Biochemist: A tryptophan sits in a loop at this site on the ribonuclease P protein component from Spirochaetaceae, and the binder is a nanobody.

The target sequence: MRKNLTKAEILRSKPEISIVFSSKVVYRTQGLHLRIVENDLGWSRVLFTTPRMFRGAVARNRARRHVREVYRLIKGQLRGHYDMAFVLYPGLYEFSDRFLQVETLLRRAEAIPQS

The starting nanobody: EVQLVESGGGLVQPGGSLRLSCAASGSTFGISTSAWYRQAPGKGRELVAGIDSDGNTGYADSVKGRFTISRDNAKNTLYLQMNSLRPEDTAVYYCAFRSIRLDVNRVKRYWGQGTLVTVSS

Computed backbone of the complex, before any changes:
Amino acid sequence: MRKNLTKAEILRSKPEISIVFSSKVVYRTQGLHLRIVENDLGWSRVLFTTPRMFRGAVARNRARRHVREVYRLIKGQLRGHYDMAFVLYPGLYEFSDRFLQVETLLRRAEAIPQS
Amino acid sequence: EVQLVESGGGLVQPGGSLRLSCAASGSTFGISTSAWYRQAPGKGRELVAGIDSDGNTGYADSVKGRFTISRDNAKNTLYLQMNSLRPEDTAVYYCAFRSIRLDVNRVKRYWGQGTLVTVSS
Repeated sequence: MRKNLTKAEILRSKPEISIVFSSKVVYRTQGLHLRIVENDLGWSRVLFTTPRMFRGAVARNRARRHVREVYRLIKGQLRGHYDMAFVLYPGLYEFSDRFLQVETLLRRAEAIPQS
Repeated sequence: EVQLVESGGGLVQPGGSLRLSCAASGSTFGISTSAWYRQAPGKGRELVAGIDSDGNTGYADSVKGRFTISRDNAKNTLYLQMNSLRPEDTAVYYCAFRSIRLDVNRVKRYWGQGTLVTVSS
């Protein structure tokens, strides 16, 4: 059974996106950065974006599709309600690499269990 | 700069209903999300329900299906309809408004004074 992201789970409001990106704490690993803040909602919201240097629409869309799918698989483990921005960097990353990237950053942020 | 005043609390029997209101006054520009929190004696403050700027809502698992958050933007008023109340819902309920100032990149959270809800047979 699929756990699709609803429209409400997508961080879309420009003011709130700006606040997430103004956070001083950035979690980084090779290929992926995360900004994450607690919200006052009963659910989490997420944005997947690529920086300007990430050339190639097909490559960008593949990266977004992979990280979105990884997030869908992991979001049930979230310990709180967050607004999150994932910035996807280019590289020869397969789905399993993206899984490790997302999992690592969410664990560092203490947003999912350590084990 | 924003004042929040809750009302609608009181004593109610289990299974009963109450409707809480939270009226906002003062400078309400920049309000993005609103929420109800509650704090039971000896416990921390917990999120009950939230509503975003598009009107999407979310609820704590303990209140899903029983509570409904809503907002009247014209009146700057936040509501919580509480049905099928249980003794464990007894708490002081607080509304919270979150304001975002993009020019200074600040989030400011405003709290009301609280309204007591007691559910007792």

Where do they meet?

Structural biologist: Numbering each chain sequentially, that tryptophan is target W43, which CDR2 contacts. Binder Y37 and R109 hold target D40 in the same loop, while CDR3 lies against a target helix at P15, E16 and I19. All structures and outcomes here are computed, with predicted interface quality deciding each comparison in place of an experiment.

Biochemist: What happens with A35L and G58R?

Structural biologist: This mutant scores far below the start, and no reliable pose emerges. Binder A35 in CDR1 and G58 in CDR2 lie at the edge of the target loop, so larger side chains may not fit.

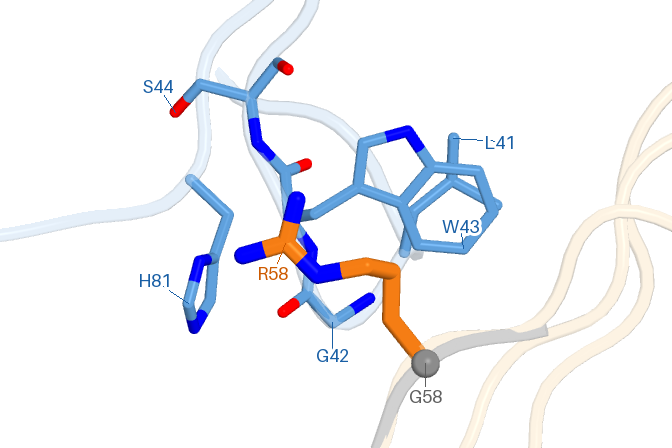
G58R overlaid on the earlier pose near target G42 and W43, with the old side chain gray, the new one orange and target residues blue. The close-ups each come from a single predicted structure, whose polar contacts are dashed; only those that persist from model to model count as bonds in the text.

Biochemist: And V107W, in CDR3?

Structural biologist: Predicted binding is stronger, making this the best design so far. Both side chains contact target I19, but the indole probably covers more of that hydrophobic surface. Binder R98 also gains a hydrogen bond to the backbone of target E38.

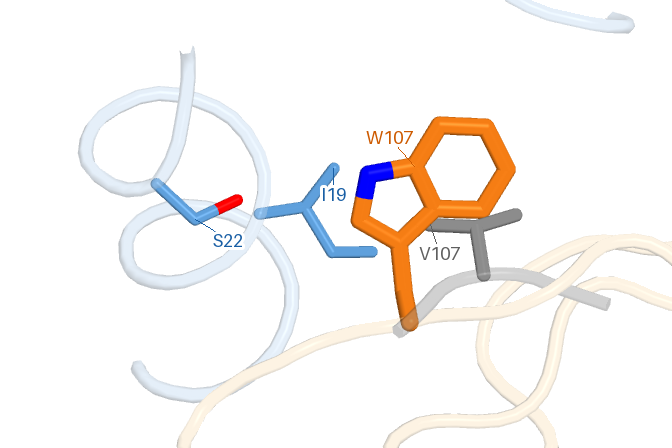
V107W beside target I19 and S22.

Biochemist: What about adding T33S, S53Y, I100V and N105F?

Structural biologist: Predicted affinity increases, and all four are kept. In CDR2, Y53 rests on target S13, P15 and E16, where serine hardly reached, and makes a backbone hydrogen bond to E16. In CDR3, F105 trades a hydrogen bond to target S18 for contact with S18, F21 and S22, while V100 retains target P15 and I19. Binder S33 loosens from target L41, and W107 gains a hydrogen bond to target S22. No single edit can take the credit.

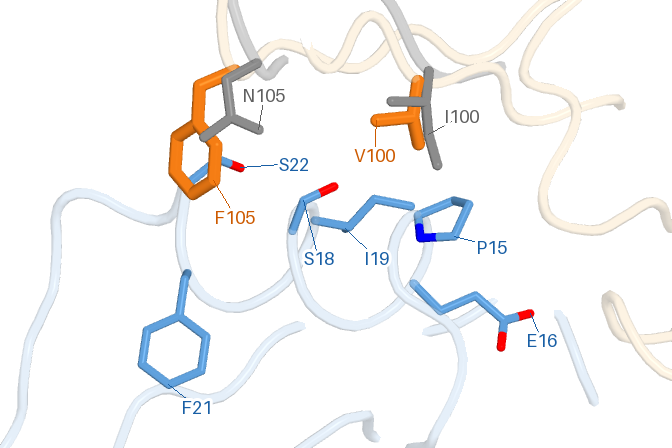
I100V and N105F along target P15, S18, I19, F21 and S22.

Biochemist: How does F29S fare in CDR1?

Structural biologist: It is predicted to be advantageous and is carried forward. The contacts don't explain why: neither residue touches the target consistently, and binder W107 loses its bond to target S22.

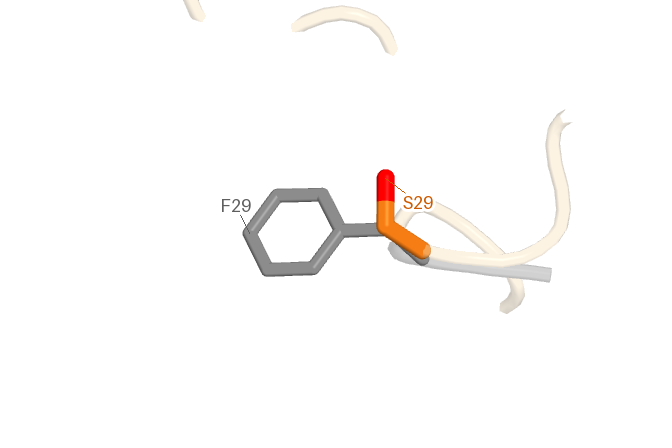
F29S, with no target residue near enough to draw.

Biochemist: Suppose threonine returns, with S33T?

Structural biologist: The mutant scores below the best design so far, so serine stays. Threonine sits more closely against target E16 and L41, but that extra contact brings no predicted benefit here.

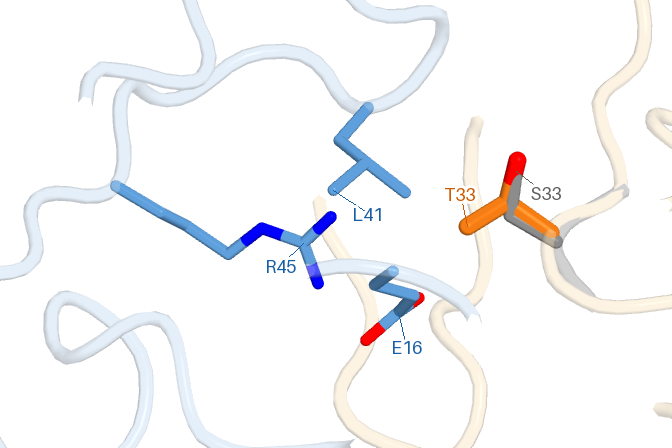
S33T near target E16, L41 and R45.

Biochemist: What do D52P and Y53V do in CDR2?

Structural biologist: Predicted binding is much weaker. Proline keeps contact with target L41 and W43 but loses the aspartate's salt bridge to target R45. Valine retains the backbone bond to target E16 while giving up S13 and P15. Either loss could matter.

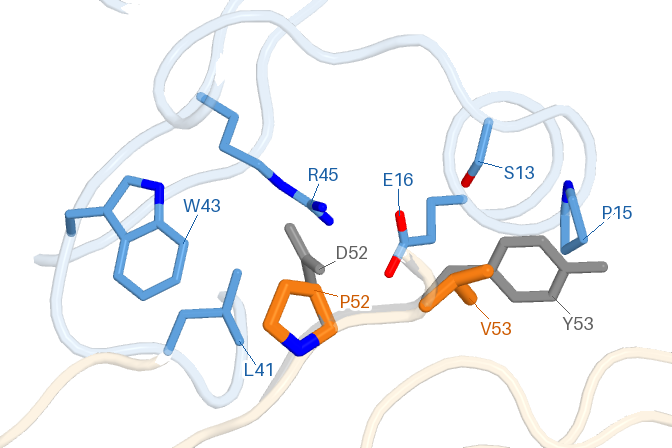
D52P and Y53V among target S13, P15, E16, L41, W43 and R45.

Biochemist: And two aspartates, S32D and N56D?

Structural biologist: They are predicted to be very damaging together. Binder D56 still contacts target A8 and W43 and adds a salt bridge to R12. However, binder D32 puts a negative charge near target E16, and binder R98 loses its bonds to target E38 and D40. Those costs may outweigh the new bridge.

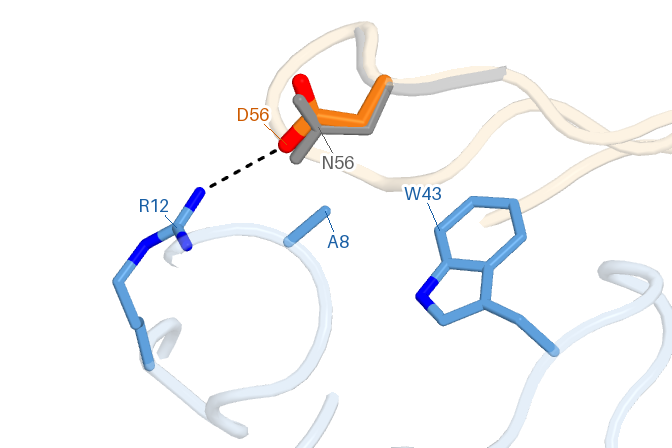
N56D beside target A8, R12 and W43.

Biochemist: What comes of G50P, D54N, T57S and G58S?

Structural biologist: Predicted affinity decreases sharply, with no dependable pose. All four CDR2 positions only skimmed the target. The glycines lie by target L41 and W43, where a side chain or stiffer backbone might interfere.

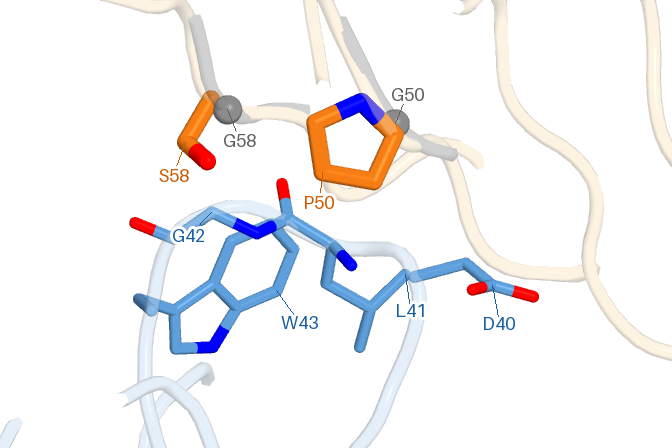
G50P and G58S overlaid on the earlier pose beside target D40, L41, G42 and W43.

Biochemist: How about I51T alone?

Structural biologist: Predicted binding is weaker. Either residue just grazes target L41, but neighboring binder D52 loses its salt bridge to target R45, and framework L47 leaves target L41. Isoleucine may help hold CDR2 in position.

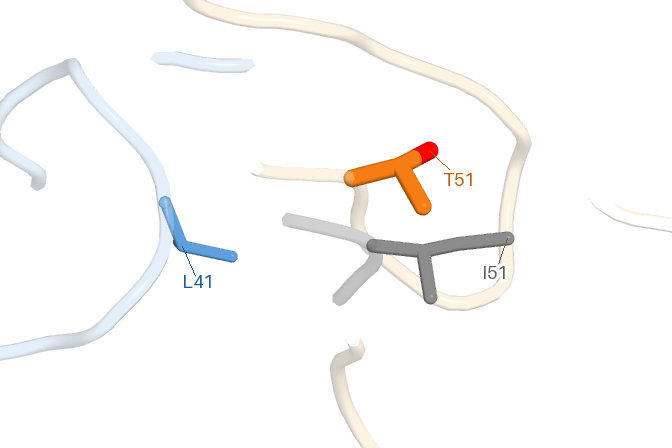
I51T near target L41.

Biochemist: What if F105N restores the asparagine?

Structural biologist: It is predicted to be tolerated, with essentially no change, and phenylalanine stays. Asparagine loses target F21 and only brushes S18 and S22, while binder L102 picks up target K14. The ring seems dispensable despite its contacts.

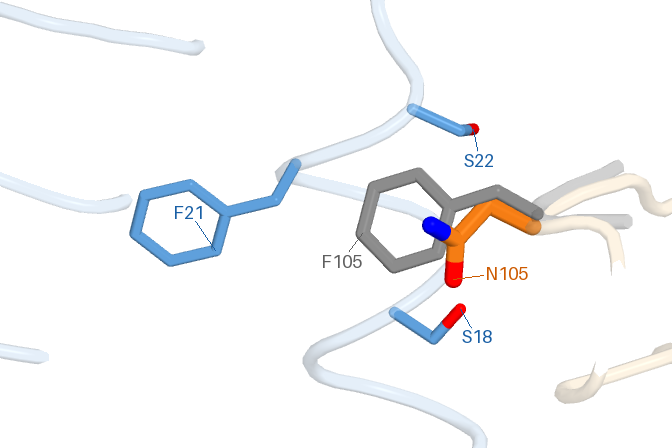
F105N facing target S18, F21 and S22.

Biochemist: And Y53S, N56D, F105N and W107V together?

Structural biologist: That mutant scores far below the best design so far and has no trustworthy pose. It removes the aromatics lying along the target helix and adds charge beside target W43. Since F105N alone is neutral, suspicion falls on the other edits.

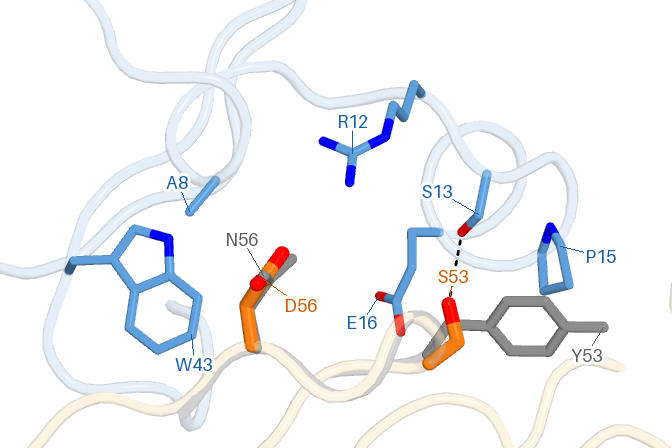
N56D and Y53S near target A8, R12, S13, P15, E16 and W43.

Biochemist: What does S34G do in CDR1?

Structural biologist: Predicted affinity decreases greatly. Both residues make only marginal contact with target D40, yet binder Y53 stops resting against target E16. Glycine's flexibility may unsettle the neighboring loops.

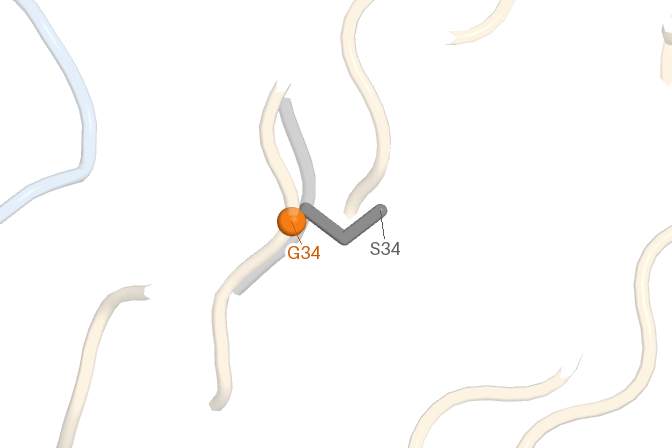
S34G, with no target residue close enough to show.

Biochemist: And W107V by itself?

Structural biologist: It is predicted to be severely damaging. Valine still reaches target I19, but binder R98 loses its bond to target E38, and binder V100 leaves target P15. This mirrors the earlier gain, suggesting that tryptophan helps position CDR3.

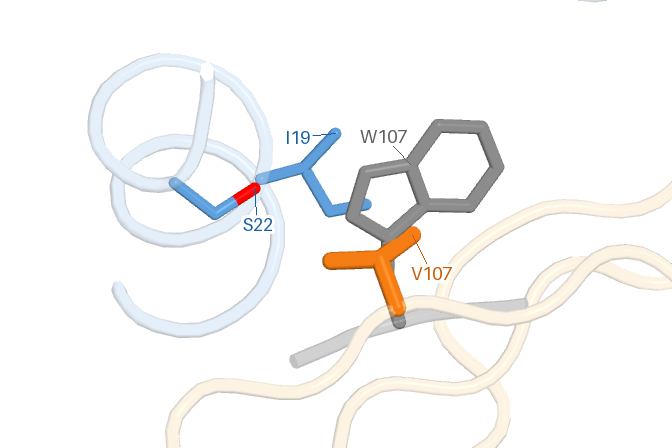
W107V next to target I19 and S22.

Biochemist: How does W107P compare?

Structural biologist: Predicted binding is far weaker than with tryptophan. Proline also contacts target I19, so simply touching it appears insufficient. Like valine, it lacks the indole's breadth.

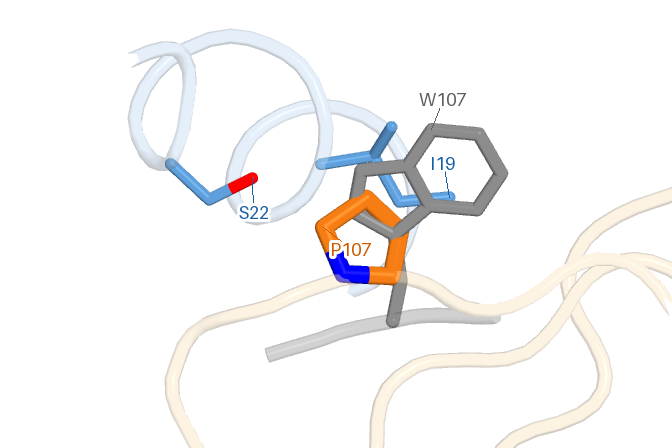
W107P beside target I19 and S22.

Biochemist: What about V100Y, also in CDR3?

Structural biologist: Predicted affinity decreases. Tyrosine keeps target I19 but exchanges P15 for S18 and S22. A compact aliphatic side chain probably fits better between target P15 and I19.

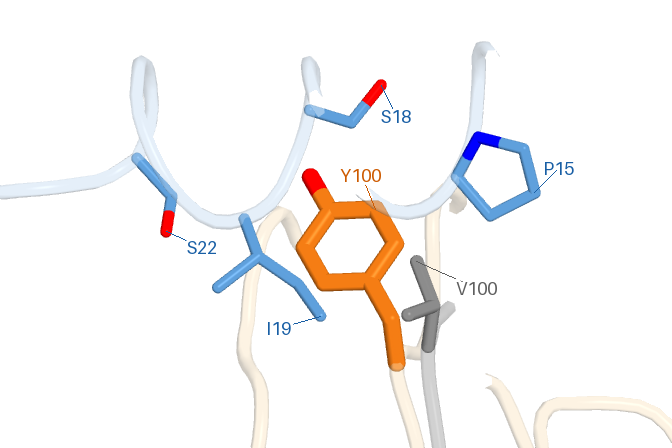
V100Y among target P15, S18, I19 and S22.

Biochemist: And A35Y, I51Y, Y53R and R109K?

Structural biologist: The set is predicted to be highly damaging, and the pose becomes uncertain. Binder A35 rested against target D40, and R109 formed a salt bridge with it. Crowding there, added bulk at binder 51 or losing the Y53 ring could each contribute.

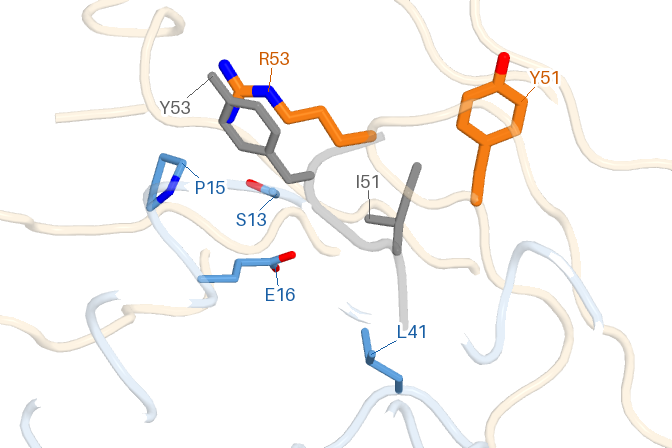
Y53R and I51Y near target S13, P15, E16 and L41.

Biochemist: What happens when S32A accompanies S33T?

Structural biologist: This mutant scores above the best design so far and replaces it. Binder A32, like serine, lightly touches target P15, E16 and I19, while T33 settles against E16 and L41. Binder R98 gains contact with target I19 and D40, and W107 regains its bond to target S22. S33T alone was unfavorable, so alanine seems to help, though it only appears in this pairing.

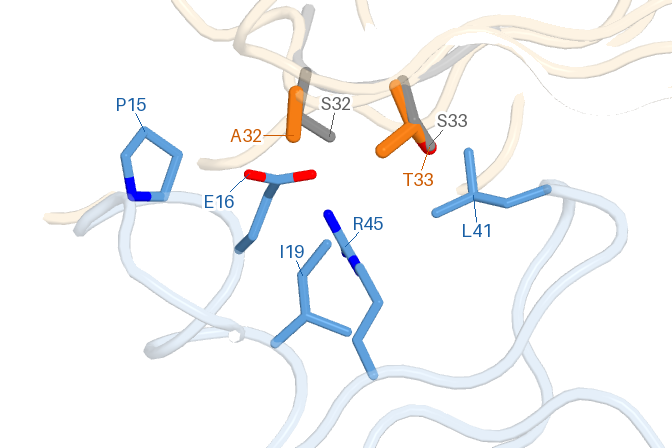
S33T and S32A near target P15, E16, I19, L41 and R45.

Biochemist: What about G50E, D52W, F105Y and R109K?

Structural biologist: Predicted binding is much weaker, without a credible pose. Binder E50 would bring negative charge near target D40, and W52 cannot form the salt bridge to target R45. The effects of the milder F105Y and R109K can't be separated out.

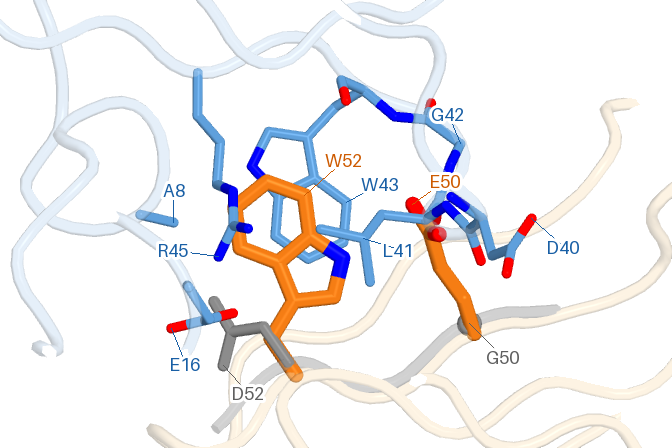
D52W and G50E overlaid on the earlier pose near target D40, L41, W43 and R45.

Biochemist: Which design comes out best overall?

Structural biologist: The one carrying F29S, S32A, S53Y, I100V, N105F and V107W, with T33 restored. It scores far above the start, and its interface is predicted with confidence.

Its sequence: EVQLVESGGGLVQPGGSLRLSCAASGSTSGIATSAWYRQAPGKGRELVAGIDYDGNTGYADSVKGRFTISRDNAKNTLYLQMNSLRPEDTAVYYCAFRSVRLDVFRWKRYWGQGTLVTVSS

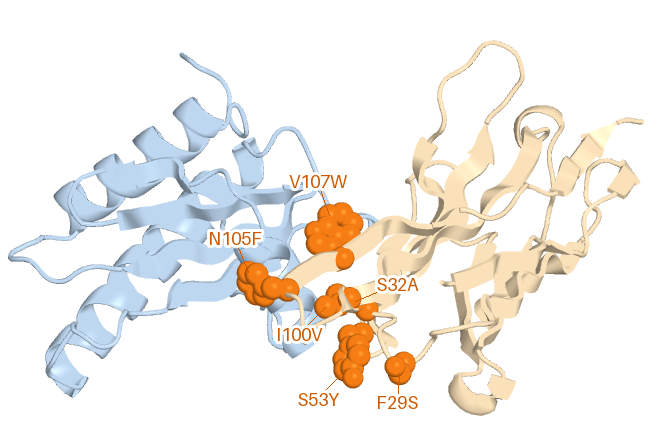
The final complex, with the target pale blue, the binder pale orange and side chains that differ from the start as orange spheres.

Biochemist: So what does this target want from a binder?

Structural biologist: Along the target helix, the predictions favor tryptophan at binder 107 over I19 and a compact aliphatic residue at 100 between P15 and I19. Tyrosine at binder 53 appears to suit target S13, P15 and E16, although it never changes alone. Binder 105 accepts phenylalanine or asparagine.

Around the target loop, the favored design surrounds D40 with binder Y37, R98 and R109. Binder D52 pairs with target R45, and N56 lies against target W43. The predictions also favor keeping binder S34 and I51, serine at 29, and A32 together with T33.

They argue against valine or proline at binder 107 and tyrosine at 100. More tentatively, because these edits come in groups, avoid enlarging binder A35, G50 or G58, removing the charge of D52, or adding aspartates at 32 and 56.